# A nanobody against octopus profilin

The target was octopus profilin, or possibly one domain of it: MHDIVFVPIGYLTKTVAWKKWLHHVVKKLRNWELKEGAIVCKNGNVIAVSHQFHINMNEFKEIICCFVYQDVEMVSLMGITYCIKSISDSQLVAFNGKHYLIVSQTESMFIFFKCTTRLKSILVADWLKKTAQKIQERHY

The starting binder was a nanobody (VHH): EVQLVESGGGVVQPGGSLRLSCVASRIISDLSFYAWYRQTPGNQRDWLATILDPSDIKYADSVKGRFTVSRDNAKNTVYLQMNSLRPEDTALYYCRDVIYLYWGQGTLVTVSS

Predicted starting complex, target first:
Amino acid sequence: MHDIVFVPIGYLTKTVAWKKWLHHVVKKLRNWELKEGAIVCKNGNVIAVSHQFHINMNEFKEIICCFVYQDVEMVSLMGITYCIKSISDSQLVAFNGKHYLIVSQTESMFIFFKCTTRLKSILVADWLKKTAQKIQERHY
Amino acid sequence: EVQLVESGGGVVQPGGSLRLSCVASRIISDLSFYAWYRQTPGNQRDWLATILDPSDIKYADSVKGRFTVSRDNAKNTVYLQMNSLRPEDTALYYCRDVIYLYWGQGTLVTVSS
């Protein structure tokens, strides 16, 4: 039968690789106070998480709308509202008074990270922007 | 991979109507969101309308009331009905998959006056 929506050739193998990659990144970037991470397929399915992560359809639509309109001031994730601090075609950064949320997108996925300080959010955002660009260039 | 192909562009007189179509070569998921944009020479693409599902549609103020977006999931097609066309509507019109970030090739609309 038809493969699941977010699986181009070899998706199941790549899903395991993404889980390992995400866990490695969170562990290695602990010095940047990276709290949690998630990778979500563009069909809304969660591919990998470092901790519990859930996104409902309204939150997923809201993230899409943030990137489409770029005039949205707030975004919700897991029931928590964040004020958007910066947004471009490929990345948003938001803050809820306690945590920074960084979301980058490629053609196939959203990549989410949380961290606690403004300085670390700048480092994580820059690193993630470059990483997502490399993922995109490899057509994944 | 998704390919988007726009059609239906052409030359019309002011006050006329055109219906643009955008056919997706394949549906990646039930969750497909589309938008229409247009571009004039030397300018960035302007957003016109977004359709997430039949009950979740948004229009730019410049086209609200004149343009209507719709979709036919059985045909993998998104439509832009353009009424009361004006010379300033002359542009290259694009559809976009706003989830997977694909653009079509564009279809030219000329409102002659």
């Amino acid at each position: 039968m038809h493969d699941i929506v977010f699986v181009p050739i070899g998706y199941l193998t790549k899903t395991v690789a993404w889980k390992k990659w995400l866990h490695h990144v969170v562990k290695k970037l602990r010095n940047w106070e990276l709290k949690e991470g998630a990778i979500v397929c563009k069909n809304g399915n969660v591919i990998a998480v470092s901790h519990q992560f859930h996104i409902n359809m309204n939150e997923f639509k809201e993230i899409i709308c943030c990137f489409v309109y770029q005039d949205v001031e707030m975004v919700s994730l897991m029931g928590i509202t964040y004020c958007i601090k910066s947004i471009s075609d490929s990345q948003l950064v938001a803050f809820n008074g306690k945590h920074y949320l960084i979301v980058s997108q490629t053609e196939s996925m959203f990549i989410f990270f949380k961290c606690t300080t403004r300085l670390k959010s700048i480092l994580v955002a820059d690193w993630l922007k470059k990483t997502a660009q490399k993922i995109q260039e490899r057509h994944y | 991979e998704v390919q988007l192909v726009e059609s239906g562009g052409g030359v019309v007189q002011p006050g006329g109507s055109l219906r643009l179509s955008c056919v997706a070569s394949r549906i990646i998921s039930d969750l497909s969101f589309y938008a229409w944009y247009r571009q004039t020479p030397g300018n960035q693409r302007d957003w016109l309308a977004t359709i997430l599902d039949p009950s979740d549609i948004k229009y730019a103020d410049s086209v609200k009331g004149r343009f209507t977006v719709s979709r036919d999931n059985a045909k993998n097609t998104v439509y832009l009905q353009m009424n009361s066309l004006r010379p300033e509507d002359t542009a290259l019109y694009y559809c976009r998959d706003v989830i997977y970030l694909y653009w079509g090739q564009g279809t030219l609309v000329t409102v002659s006056s």

Residues are numbered sequentially along each chain, not by an antibody scheme. All structures and binding changes came from a model's assessment of each variant's interface, not from measurements.

The site combined helical and loop surfaces. Its helical part presented target M57, F60, I64, V68 and Y69, a largely hydrophobic group, along with the positively charged K61. Nearby lay the target's loop residues K42, N43 and E107 and the strand residue Q105. In the starting model, the binder's CDR1 and CDR2 loops and its framework residue W47 met the helical part, while CDR3 reached from target V68 to K42, Q105 and E107.

Each trial made several replacements in the working design, meaning the best design up to that point, and was compared with it.

## CDR3 beside target K42 and E107

Trial 1 combined S29Y in CDR1 with L101N in CDR3. Binder S29 had only grazed target N43, whereas L101 had rested against target Q105 and E107. Predicted binding was reduced, and the starting design stayed. The variant could not be placed reliably, so its contacts were unknown. Asparagine may have covered the target less well than leucine, but the bulky new tyrosine could equally have been responsible.

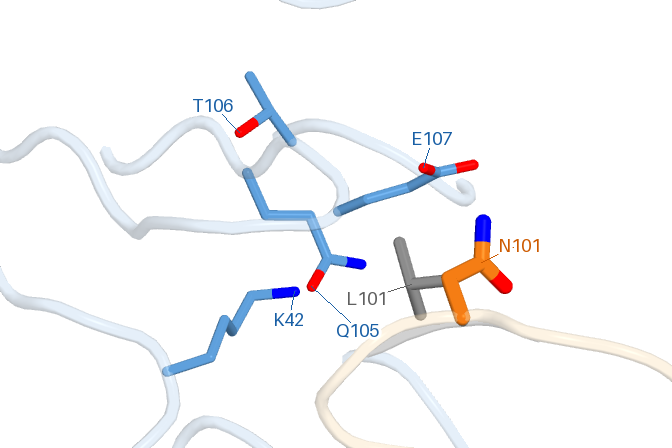
L101N, overlaid on the earlier design's pose, near target K42, Q105 and E107, with the old side chain gray, the new one orange and target residues blue. Each close-up shows one of several predicted models, with close polar atoms joined by dashes; a bond that most other predictions lack is treated as absent in the text.

Trial 2 paired D53V in CDR2 with Y100W in CDR3. Binder D53 had formed a salt bridge with target K61, and Y100 had lain against target K42. The pair was predicted to weaken binding and was dropped. No dependable model of the complex emerged. Valine cannot form a salt bridge, which suggested one cost, although it could not be separated from the effect of the larger ring at position 100.

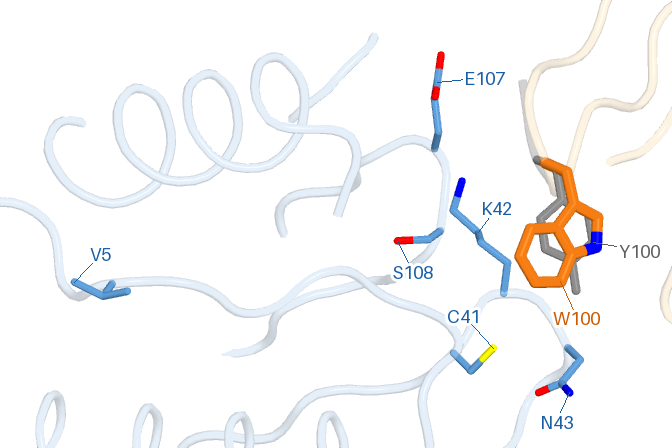
Y100W beside target C41, K42, N43 and S108.

Trial 3 introduced I28M in CDR1, with I99S and Y100K in CDR3. Binder I28 had no lasting contact. I99 and Y100 both leaned on target K42, and I99 also hydrogen-bonded to it through the binder's backbone. The modelled interaction got weaker, so none was kept. The new arrangement was uncertain, but serine offered less nonpolar surface, and the added lysine may have been repelled by K42.

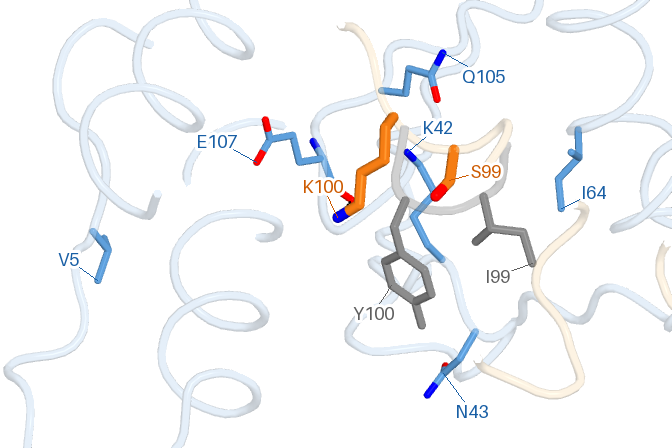
I99S and Y100K with target K42, N43, I64 and E107.

Trial 4 made I28N and, in CDR3, Y102Q. Binder I28 lacked a steady partner, and Y102 only brushed target E107. These replacements were predicted to boost binding, and both entered the working design. Q102 now formed a hydrogen bond to E107, while N28 made no steady contact. A flexible amide can donate a hydrogen bond to a carboxylate, making Q102 the likelier contributor, though it was not tested alone.

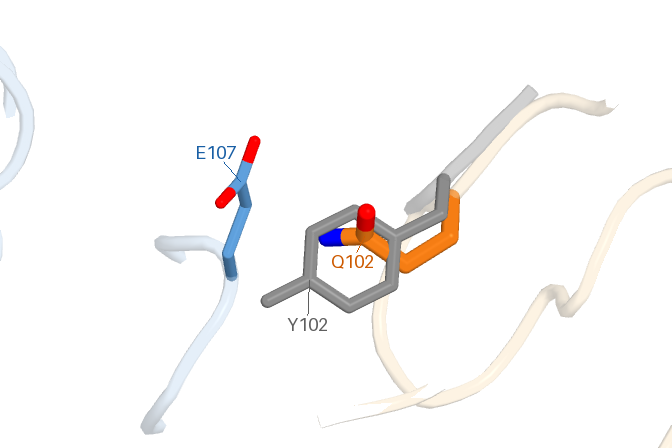
Y102Q next to target E107.

## CDR2 and CDR3 across the site

Trial 5 brought together K58W in CDR2, Y100N and L101H. Binder K58 had lain against target Y69, Y100 against K42, and L101 against Q105 and E107. Predicted binding was sharply reduced, and the working design stood. The model found no convincing placement. With three contacting side chains altered at once, the binder may have lost its fit on both the helical and loop surfaces.

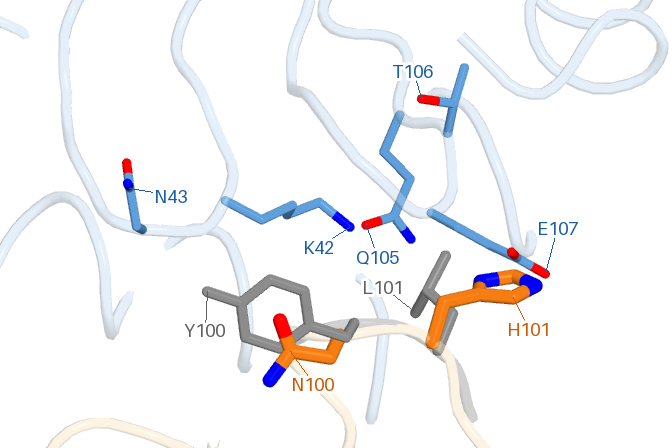
L101H and Y100N, superimposed on the earlier design's pose, near target K42, N43, Q105 and E107.

Trial 6 tested S55G in CDR2 with L101R. Binder S55 had no regular contact with the target, while L101 covered target Q105 and E107. The combination was expected to hurt binding badly and was set aside. There were no trustworthy contacts to explain this. Glycine can loosen a loop, and arginine adds length and charge, but the trial could not distinguish their effects.

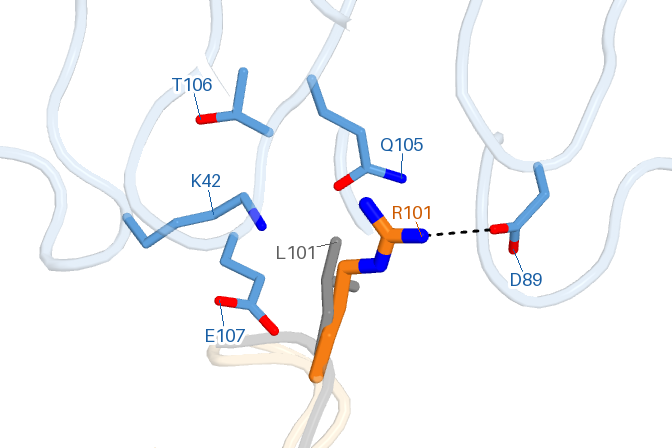
L101R among target K42, D89, Q105 and E107.

Trial 7 joined T50Y in CDR2 to L101T. Binder T50 had touched target Y69, and L101 had met Q105 and E107. The modelled interaction became much weaker, and neither replacement was retained. The geometry remained unresolved. A tyrosine might have crowded Y69 where the small threonine had fitted, and threonine at 101 might have been too short to reach Q105.

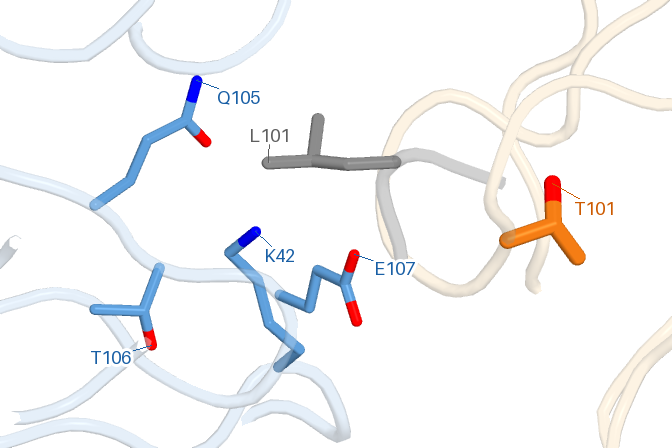
L101T, laid over the earlier design's pose, with target K42, Q105 and E107.

Trial 8 comprised K58Y, Y100S and Q102N. Binder K58 had contacted target Y69, Y100 had contacted K42, and Q102 had hydrogen-bonded to E107. Together they were predicted to diminish binding greatly and were discarded. No reliable structure resulted. Lost reach was one plausible cause, since serine lacks tyrosine's ring and asparagine is a carbon shorter than glutamine.

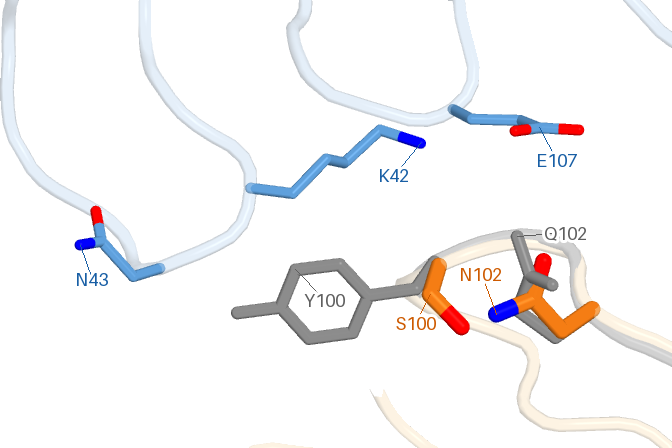
Y100S and Q102N, overlaid on the earlier design's pose, beside target K42, N43 and E107.

Trial 9 made I57T and K58R in CDR2, together with L101R. Binder I57 had no steady target contact, K58 sat against target Y69, and L101 against Q105 and E107. Predicted binding fell steeply, leaving the working design as it was. The binder's position was too uncertain for contacts to explain the loss. L101R had now appeared in two poor variants, but each also altered CDR2, so the arginine could not be singled out.

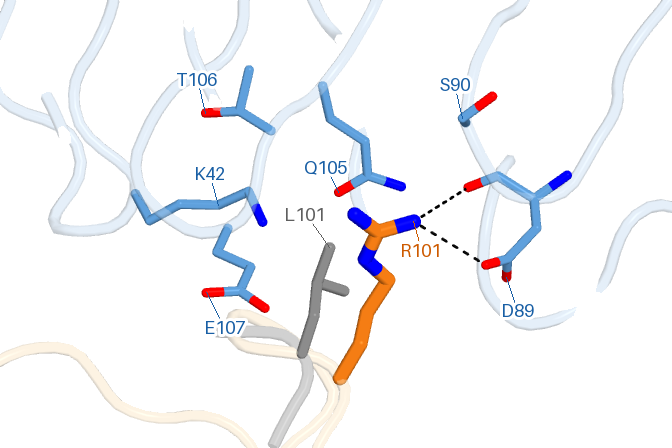
L101R with target K42, D89, S90, Q105 and E107.

## The helical surface and its borders

Trial 10 changed CDR1 through L31M and F33Q. Binder L31 had nestled against target M57 and F60, and F33 against K61 and I64. The pair was predicted to weaken binding severely and was not adopted. The model gave no firm picture of the complex. Exchanging an aromatic ring for a polar amide probably suited this hydrophobic surface poorly, although the more flexible methionine may also have contributed.

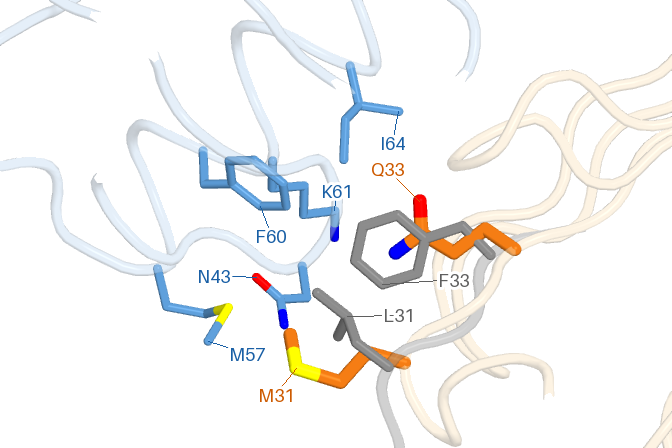
L31M and F33Q facing target M57, F60, K61 and I64.

Trial 11 placed V98W, Y100K and L101N in CDR3. Binder V98 had touched target I64 and V68, Y100 had touched K42, and L101 had touched Q105 and E107. A much weaker modelled interaction followed, and the set was rejected. New contacts could not be assigned. Tryptophan may have been too large for valine's place, and both Y100K and L101N had already featured in variants with reduced predicted binding.

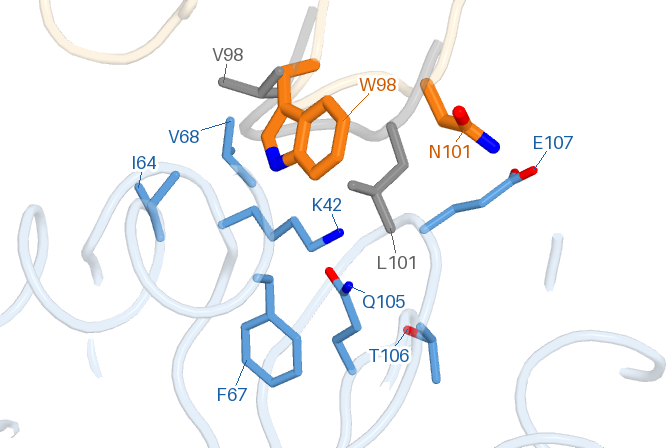
V98W and L101N with target I64, V68, Q105 and E107.

Trial 12 combined K58R, I99V and L101R. Binder K58 had rested on target Y69, and L101 on Q105 and E107. I99 had contacted target K42 and F60 and made its backbone hydrogen bond to K42. Predicted binding was improved, and all three joined the working design.

R58 kept the Y69 contact and added a salt bridge to target D71, a likely benefit of arginine's longer reach. V99 preserved the contacts of isoleucine and also touched target I64. R101 lay against Q105, although close to the like charge of K42. Both arginines had been present in trial 9, so the difference lay in adding I99V, keeping I57, or both. The same replacements could thus fare very differently in different company.

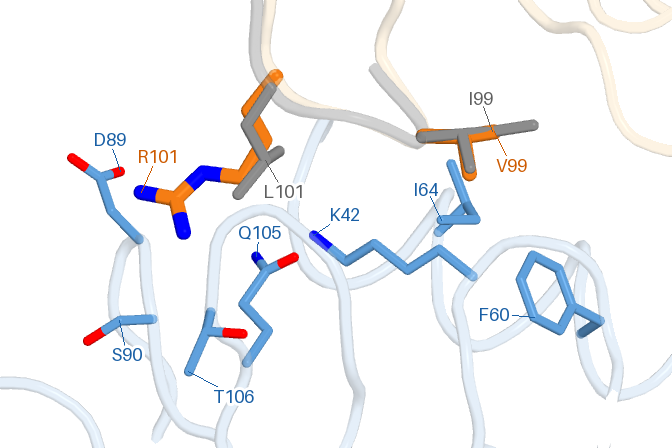
I99V and L101R among target K42, F60, I64, D89 and Q105.

## Around target N43 and K61

Trial 13 paired Y34M in CDR1 with Y100W. Binder Y34 made no steady target contact, while Y100 lay on target K42 and hydrogen-bonded to the backbone of N43. The replacements were expected to hurt binding greatly, and neither was carried forward. No credible placement was found. Y34 may have supported the nanobody's own loops, but the contacts could not settle the cause.

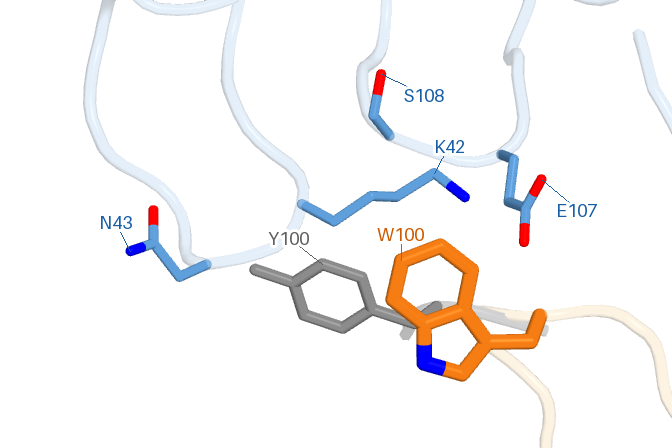
Y100W near target K42, N43, E107 and S108.

Trial 14 paired L52N in CDR2 with Y100W. Binder L52 had pressed against target K61, and Y100 had engaged K42 and the N43 backbone. The modelled interaction got stronger, and this variant became the working design.

N52 hydrogen-bonded to K61, while W100 spread across target C41, K42, N43 and S108. Elsewhere, binder F33 gained contacts with target C65, V68 and Y69, and binder D53 lost its salt bridge to K61. The broader ring and the fuller seating of F33 plausibly outweighed the polar contacts given up. In hindsight, the losses in trials 2 and 13 may have reflected the accompanying replacements more than the tryptophan itself.

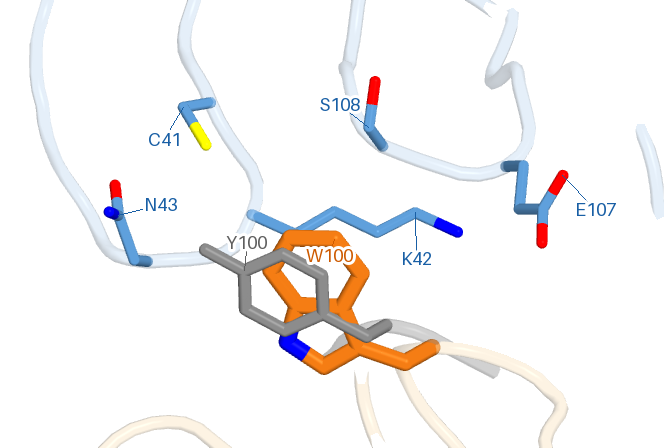
Y100W with target C41, K42, N43, E107 and S108.

Trial 15 made D53P and P54D in CDR2, plus V98L. Binder D53 and P54 had no steady target contacts at this stage, and V98 touched target V68. The set was predicted to strengthen binding, and all three were kept.

P53 lay against target K61, D54 formed a salt bridge with it, and L98 maintained the V68 contact. Binder N52 lost its hydrogen bond to K61, and binder D56 lost its packing and hydrogen bond with target Y69. Moving the acid along by one position probably presented it better to the lysine's charged tip, while proline offered a nonpolar surface to the hydrocarbon stem. Leucine's share of the gain was not isolated.

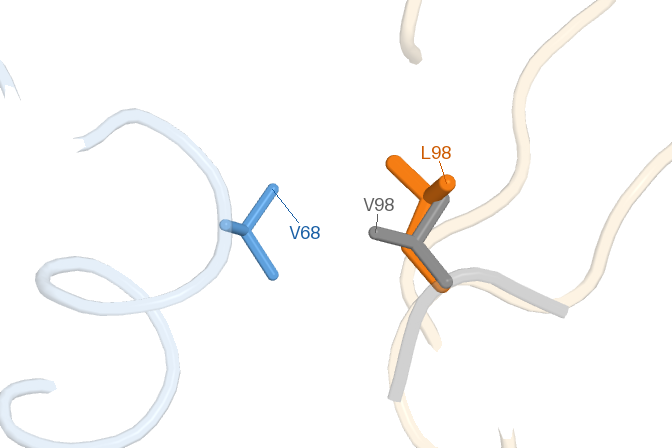
V98L beside target V68.

Trial 16 introduced N28V, N52S and W100L. Binder N28 by now hydrogen-bonded to the backbone of target N43, N52 just skimmed Y69, and W100 covered C41, K42, N43 and S108. Predicted binding was reduced, so the working design was retained.

V28 touched N43 but had no side-chain group for the hydrogen bond, S52 had no steady partner, and L100 reached only K42. Binder L31 also lost contact with target I64, as did F33 and P53 with K61. A poorer hold on the target loop may have shifted the binder on the helical surface as well.

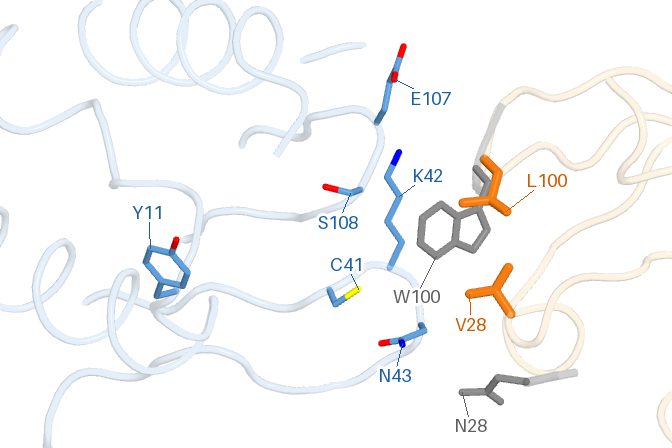
W100L and N28V near target C41, K42, N43 and S108.

## The whole interface

The best design overall came from trial 15: EVQLVESGGGVVQPGGSLRLSCVASRINSDLSFYAWYRQTPGNQRDWLATINPDSDIRYADSVKGRFTVSRDNAKNTVYLQMNSLRPEDTALYYCRDLVWRQWGQGTLVTVSS

It carried I28N, L52N, D53P, P54D, K58R, V98L, I99V, Y100W, L101R and Y102Q. Its predicted binding was greatly improved over the start, and its interface was modelled with confidence.

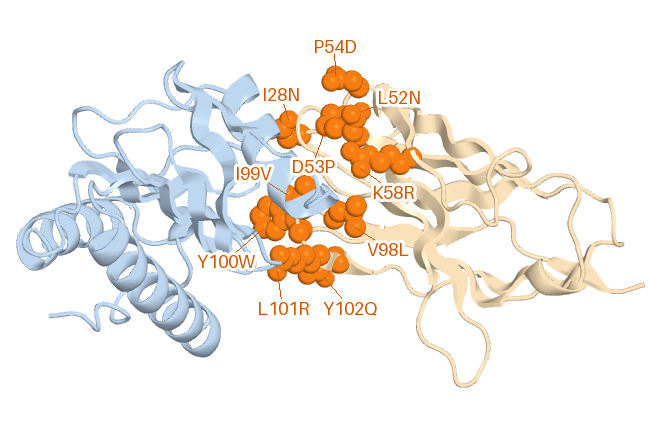
The whole final complex, with the target pale blue, the binder pale orange and side chains that differ from the start as orange spheres.

On the target's helical surface, the predictions favored hydrophobic binder side chains: L31 against M57, F60 and I64, aromatic F33 across the patch from K61 to Y69, and a moderately sized aliphatic residue at 98 against V68. Small T50 sat beside target Y69. Complementary charges bordered this patch, with binder D54, next to P53, meeting target K61, and binder R58 meeting target D71.

At the target loop bearing K42 and N43, the predictions favored a large aromatic at binder position 100, a branched nonpolar residue at 99 with its backbone hydrogen bond intact, and a hydrogen-bonding amide at 28. Binder R101 was accommodated in a suitable context, finally contacting target Q105 and hydrogen-bonding to the backbone of D89. Glutamine at 102 accompanied a predicted gain, although its bond to target E107 was not among the final contacts.

The predictions argued against small or nonaromatic residues at binder position 100, shorter polar residues at 99 or 101, a polar residue at 33, and bulky rings at 50, 58 or 98. Each of these was tested only alongside other replacements, so the preferences held for combinations and remained tentative for any single position.